# Mutating an antibody Fv against the flagellar protein FlbD

The target is FlbD from Bacillales: MITLTNFKGDTFTLNAMYIEKVESLPDTTITLVNGKKYFVKETEKEVSKLSQRFYEKIGMLPWHQQVGEESGK

The starting Fv is: VH: QITLKESGPTLVKPTQTLTLTCTVSGFSLTDYRVHWIRQPPGKALEWLGVIYAIGFSAYNAAFMSRLTITKDNSKNQVVLTMNNMDPVDTATYYCAREDHKSGTSDYWGQGTLVTVSS VL: DIQMTQSPSSLSASVGDRVTITCKASQDIIDALAWYQQKPGKAPKLLIYDASNRATGVPDRFSGSGYGTDFTFTISSLQPEDIATYFCQQVYSSRRTFGQGTKLEIK

This is the structural model for those sequences.
Amino acid sequence: MITLTNFKGDTFTLNAMYIEKVESLPDTTITLVNGKKYFVKETEKEVSKLSQRFYEKIGMLPWHQQVGEESGK
Amino acid sequence: QITLKESGPTLVKPTQTLTLTCTVSGFSLTDYRVHWIRQPPGKALEWLGVIYAIGFSAYNAAFMSRLTITKDNSKNQVVLTMNNMDPVDTATYYCAREDHKSGTSDYWGQGTLVTVSS
Amino acid sequence: DIQMTQSPSSLSASVGDRVTITCKASQDIIDALAWYQQKPGKAPKLLIYDASNRATGVPDRFSGSGYGTDFTFTISSLQPEDIATYFCQQVYSSRRTFGQGTKLEIK
């Protein structure tokens, strides 16, 4: 989970695995894979780095390397 | 032509509230974020806060209790309000537009010197 | 908040000299660093964004480099008009922070 700040200044946590894209429109907009959108005070570069750190902590690189084992495809 | 201009009082007494207005031209406040930065004479630049295109604000933690940034998109005005002014708040106050590709301040106002003394 | 440590605080050099100023961030800011020039009595002017890209109209003698925490700003051949104070700024966090500045003077 990554901690982000909405426009009212309240913090919330988001599962970074579901982030499809991050854009400056012109304020930072996070689009999830289900189409849901979140607007945050953090910069696009900051969201990207937080997501990278999340993937490193949960072992996402070893998990991606194991995708063939999990799916059998 | 992109311009920003700060206006407001140049002399404020301790404990009073400062109100500065940044008037912008050549761009829409619905499309760009605007920052407030100050600089005490001969000292470093100090970031105060930003107002987002959607109209919410973020602040330097040292000023959150007494600083408010608002805007009126139709008047092309961004307003800084700082309560309980002190002589240490004597500084040149700038507003600046943020370029959202790089996140840098690409256009600055000329600045306005605000002196806080009795 | 992210601390930006800029050095030196002042510098005296001759016309034609190569000038180097450094900026260190207290945490990884990737390439999210800007350099500004401020002449006496004027607002800052953006010179470098994304650590290494010159802003429009900025002479080739100004350059920047770095990634992560350690950043360098260089003037390849100092000109008389380059007398100014130079500031770095991190733009990684929404809460921007500036270095304390480097005052550049000509001998």

Numbering runs sequentially along each chain rather than following an antibody scheme. Antibody residues are labelled heavy or light, and the rest belong to FlbD. All structures and effects on binding here are computed predictions, not measurements.

The heavy chain covers FlbD loop residues, including F7, P26, D27 and K41, with heavy R33 forming a salt bridge to D27. The light chain meets T43 and a helix carrying K45, E46 and K49, where light D31 and D50 pair with K45, and light D28 with K49. Each step mutates the template, meaning the best design so far.

## Step 1: heavy Y52D + light I30T

If the Fv undergoes heavy Y52D + light I30T, its complex with FlbD is predicted to form far less readily. In the template, heavy Y52 in CDR-H2 lies against F7, D27 and K41 and hydrogen-bonds to the K41 backbone, while light I30 in CDR-L1 rests on K45.

The variant cannot be placed reliably. Lost packing and a new negative charge near D27 are plausible causes, but neither mutation can be singled out. The template stays.

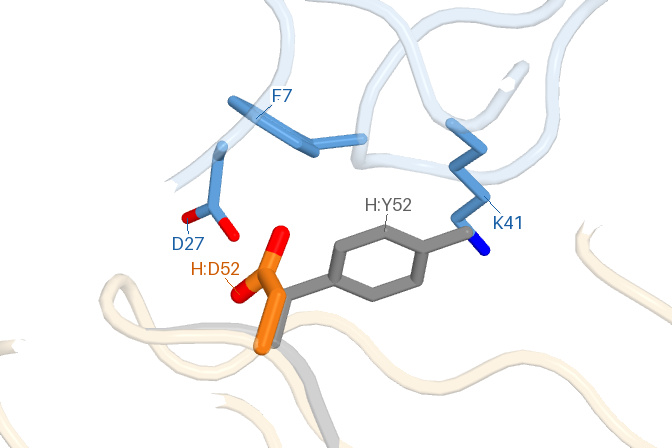
Heavy Y52D is overlaid on the template's pose near F7, D27 and K41, with the old side chain gray, the new one orange and target residues blue. Each close-up shows one of several predicted models, with close polar atoms joined by dashes; only those that persist from model to model count as bonds in the text.

## Step 2: light S94Y

Binding is modelled for light S94Y, and the mutation helps. This CDR-L3 serine only grazes K41, T43 and E46. Tyrosine packs against K41, and heavy A58 now does too. A broad ring suits the hydrocarbon stem of a lysine, so the gain may come from enclosing K41 between both chains. Light S94Y is carried forward.

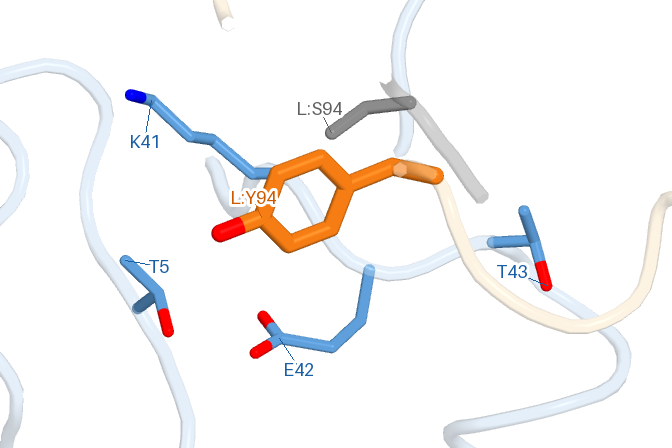
Light S94Y is shown with target T5, K41, E42 and T43.

## Step 3: heavy Y52P

The heavy Y52P variant seems, by prediction, to bind less strongly than the template. Proline gives up the tyrosine's packing and hydrogen bond, leaving a faint touch on D27. Heavy I54 also loses F7 and heavy S57 its backbone bond to K41, although heavy F56 picks up contact with K8. Proline's constrained backbone may be unsettling the loop. The mutation is dropped.

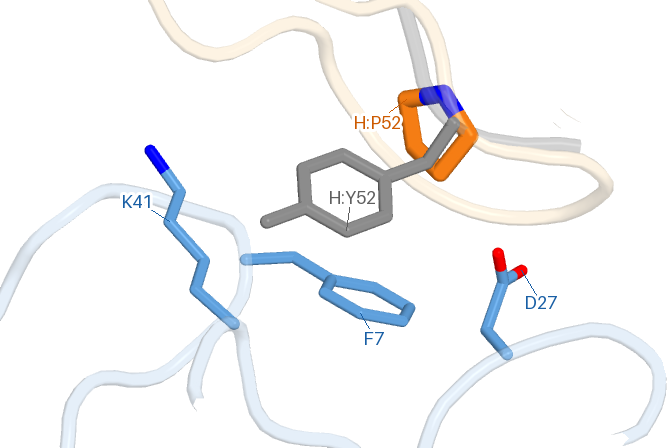
Heavy Y52P is shown with target F7, D27 and K41.

## Step 4: heavy D31G

With heavy D31G, the complex is expected to form about as readily as before. Aspartate and glycine both just brush P26 from CDR-H1, so this side chain probably contributes little. The template keeps its aspartate.

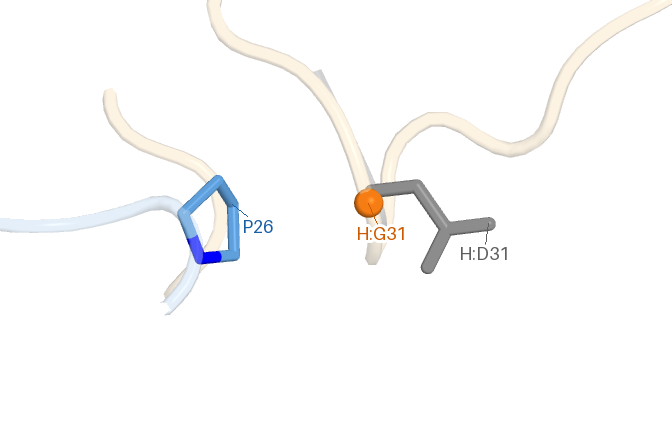
Heavy D31G is shown beside target P26.

## Step 5: heavy D31E + light A32Y

Evaluated together, heavy D31E + light A32Y hurt predicted binding badly. The original residues make only marginal contact, heavy D31 with P26 and light A32 with K45, and the variant has no dependable pose to inspect.

A tyrosine might crowd the spot where light D31 and D50 hold K45, but a cost from the longer glutamate cannot be excluded. Neither mutation is kept.

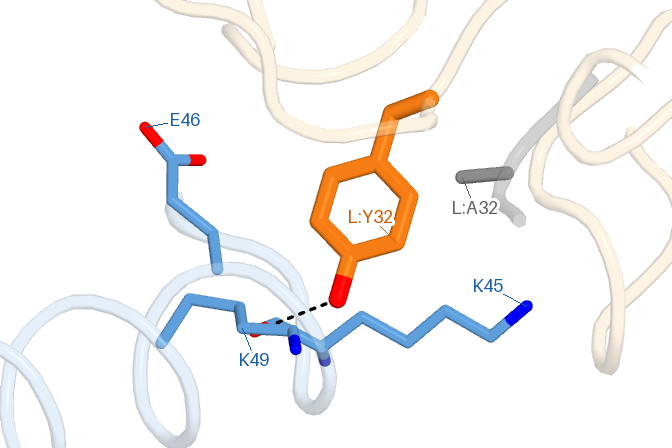
Light A32Y is shown with target K45, E46 and K49.

## Step 6: light Y92T

The light Y92T variant appears to bind less strongly than the template in the model. This CDR-L3 tyrosine lies across E46 and K49 while its backbone hydrogen-bonds to T43. Threonine keeps the backbone bond but loses the packing, and the salt bridge from light D28 to K49 goes too. The ring may therefore help position K49 as well as cover the helix. Tyrosine stays.

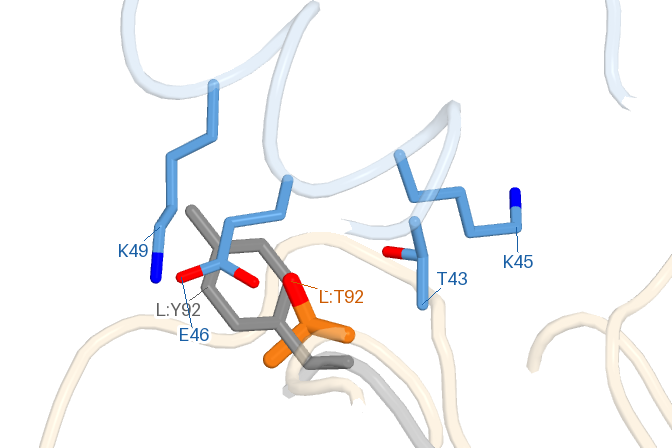
Light Y92T is shown with target T43, K45, E46 and K49.

## Step 7: heavy I54A

If the template takes heavy I54A, the complex is predicted to form more readily. Both residues contact F7 and bond to D27 through the backbone, so the contacts do not explain the gain. Perhaps a methyl group fits this part of CDR-H2 more easily than a branched side chain. Heavy I54A joins light S94Y in the template.

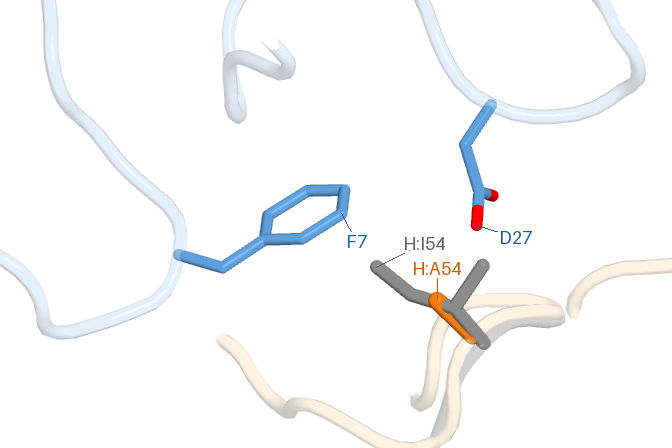
Heavy I54A is shown with target F7 and D27.

## Step 8: heavy Y32F

Binding is computed for heavy Y32F, which neither helps nor hurts appreciably. The CDR-H1 tyrosine has no consistent contact with FlbD, and phenylalanine scarcely reaches P26. The hydroxyl apparently matters little to the interface. The template is unchanged.

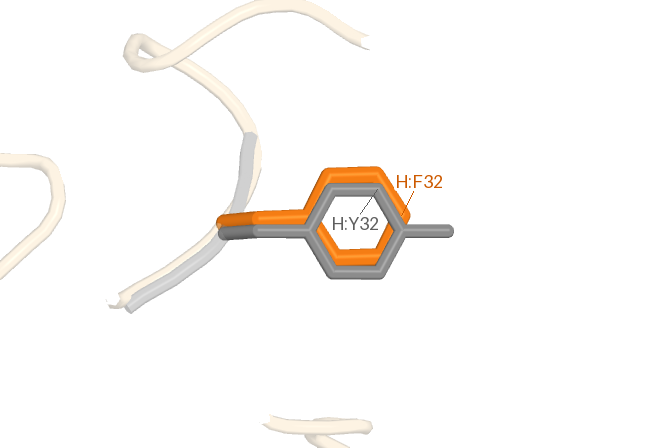
Heavy Y32F is shown with no target residue close enough to draw.

## Step 9: heavy T30I + light Y92E

The heavy T30I + light Y92E variant is predicted to bind far less strongly than the template. Heavy position 30 only skims P26 either way. Light E92 keeps the T43 bond and helix packing and forms a salt bridge with K49, but it sits close to the similarly charged E46.

Light D28 trades its K49 salt bridge for a backbone hydrogen bond, light A32 gains packing on K45, and light Y94 gains a backbone bond to E46. Repulsion from E46 may outweigh these additions, though the two mutations are not tested separately. Both are dropped.

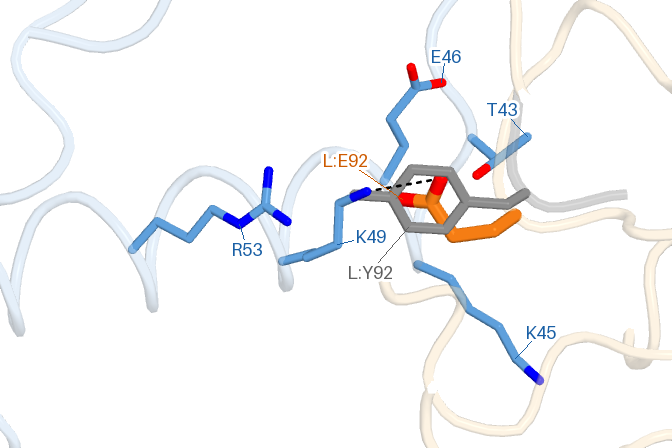
Light Y92E is shown with target T43, K45, E46, K49 and R53.

## Step 10: light Y94T

After light Y94T, the complex is expected to form less readily. Threonine hydrogen-bonds to the K41 backbone, but K41 loses its packing against both the ring and heavy A58. This mirrors step 2 and suggests that covering the lysine is worth more than that polar bond. The template keeps light Y94.

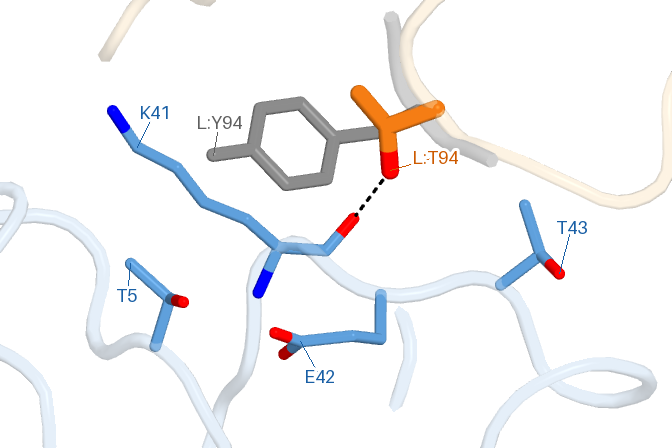
Light Y94T is shown with target T5, K41, E42 and T43.

## Step 11: heavy Y32L + heavy R33S

Modelling heavy Y32L + heavy R33S indicates that the pair hurts binding. Heavy position 32 makes no lasting contact before or after. Heavy R33, however, pairs with D27 and hydrogen-bonds to the P26 backbone, whereas the short, neutral serine hardly reaches D27. Losing the arginine is the likelier cause, although leucine could also affect CDR-H1. Neither is kept.

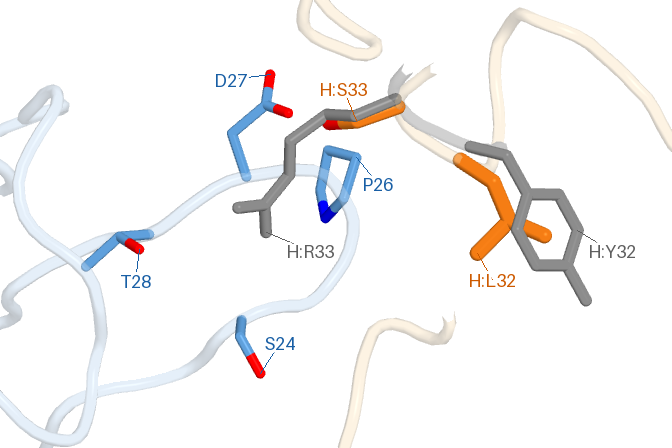
Heavy Y32L + heavy R33S are shown with target S24, P26, D27 and T28.

## Step 12: heavy Y52F

In the model, the heavy Y52F variant seems to bind about as strongly as the template. Phenylalanine preserves the packing against F7, D27 and K41 but loses the hydrogen bond to the K41 backbone, which therefore looks dispensable. The template stays as it is.

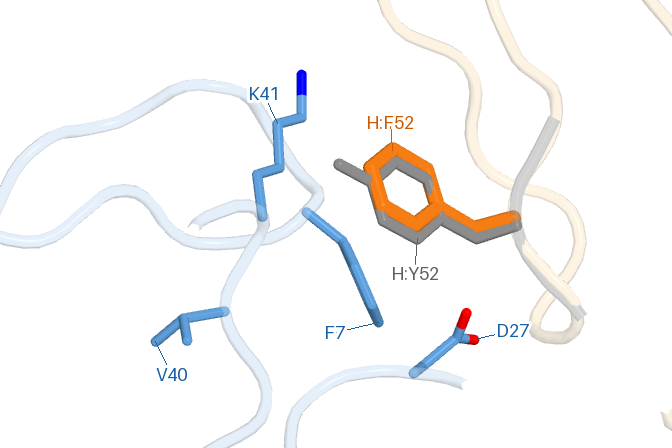
Heavy Y52F is shown with target F7, D27, V40 and K41.

## Step 13: light Y94L + light R96H

If CDR-L3 undergoes light Y94L + light R96H, the complex is predicted to form far less readily. Leucine still rests on K41, but heavy A58 no longer does. Light R96 has a glancing contact with T43 that histidine does not maintain.

These modest changes do not fully explain so large a drop. The arginine might support the loop's shape, but its effect is not isolated. The pair is discarded.

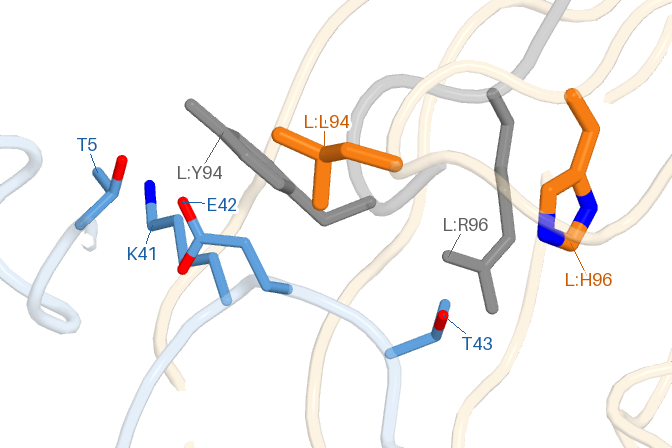
Light Y94L + light R96H are shown with target T5, K41, E42 and T43.

## Step 14: light Y92R

Binding is computed for light Y92R, and the mutation hurts severely. The ring covering E46 and K49 is gone, and no trustworthy pose emerges. Arginine could in principle pair with E46, but it would also bring positive charge toward K45, K49 and R53, which may be the problem. Tyrosine stays.

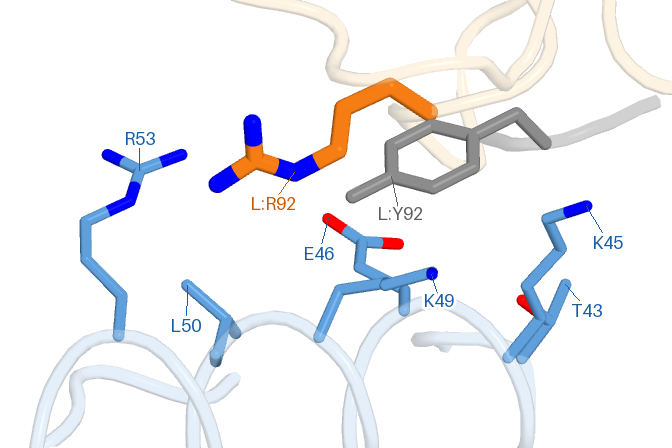
Light Y92R is shown with target T43, K45, E46, K49, L50 and R53.

## Step 15: heavy Y52L + heavy S57G

The heavy Y52L + heavy S57G variant is predicted to bind more strongly than the template. Of the tyrosine's contacts, leucine retains only F7. Glycine loses the serine's backbone bond to K41 and just brushes that residue.

The contacts alone do not account for the improvement. Leucine is a reasonable hydrophobic partner for F7, and glycine may let CDR-H2 relax, but the credit belongs to the pair. Both are carried forward.

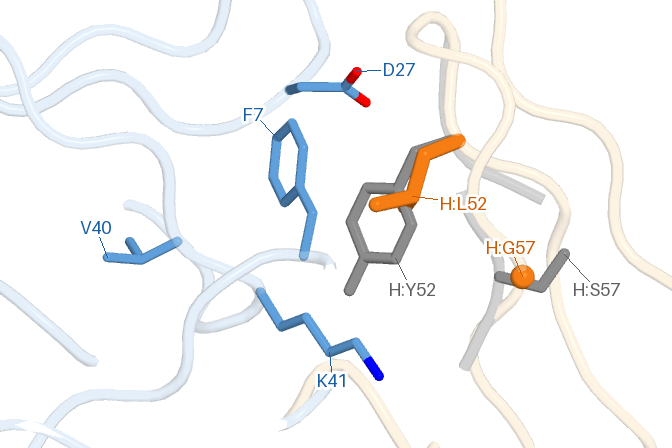
Heavy Y52L + heavy S57G are shown with target F7, D27, V40 and K41.

## The resulting design and what FlbD favors

The best design carries light S94Y + heavy Y52L + heavy I54A + heavy S57G. It has a confidently modelled interface and is predicted to bind far better than the start.

Its sequence is: VH: QITLKESGPTLVKPTQTLTLTCTVSGFSLTDYRVHWIRQPPGKALEWLGVILAAGFGAYNAAFMSRLTITKDNSKNQVVLTMNNMDPVDTATYYCAREDHKSGTSDYWGQGTLVTVSS VL: DIQMTQSPSSLSASVGDRVTITCKASQDIIDALAWYQQKPGKAPKLLIYDASNRATGVPDRFSGSGYGTDFTFTISSLQPEDIATYFCQQVYSYRRTFGQGTKLEIK

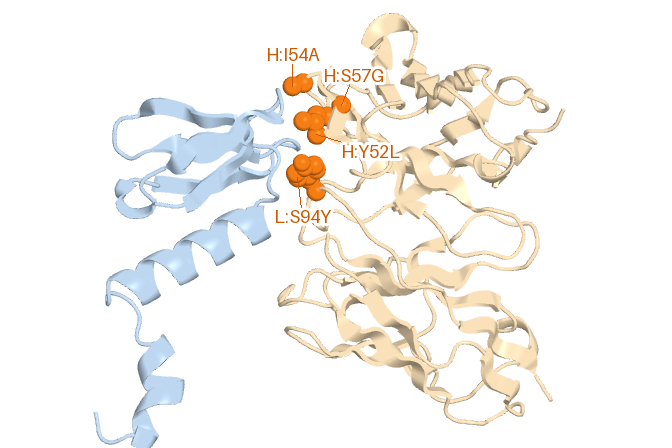
The final complex shows FlbD in pale blue and the Fv in pale orange, with side chains that differ from the start as orange spheres.

On the loop side, the predictions favor arginine at heavy 33 opposite D27, backbone bonds to D27 from heavy 53 and 54, and a hydrophobic patch around F7 from heavy 52, 54 and 56. Alanine does better than isoleucine at heavy 54. At heavy 52, tyrosine and phenylalanine are comparable, and leucine does better when combined with heavy G57.

In the light chain, they favor tyrosine at 94, covering K41 together with heavy A58, and tyrosine at 92, lying across the helix. Light D28, D31 and D50 pair with the helix lysines in the final model, although no step tests them.

The predictions argue against proline at heavy 52, threonine or arginine at light 92, and small polar residues at light 94. Heavy Y52D, heavy R33S, light A32Y, light Y92E and light Y94L + light R96H also look risky, though the evidence comes only from double mutants.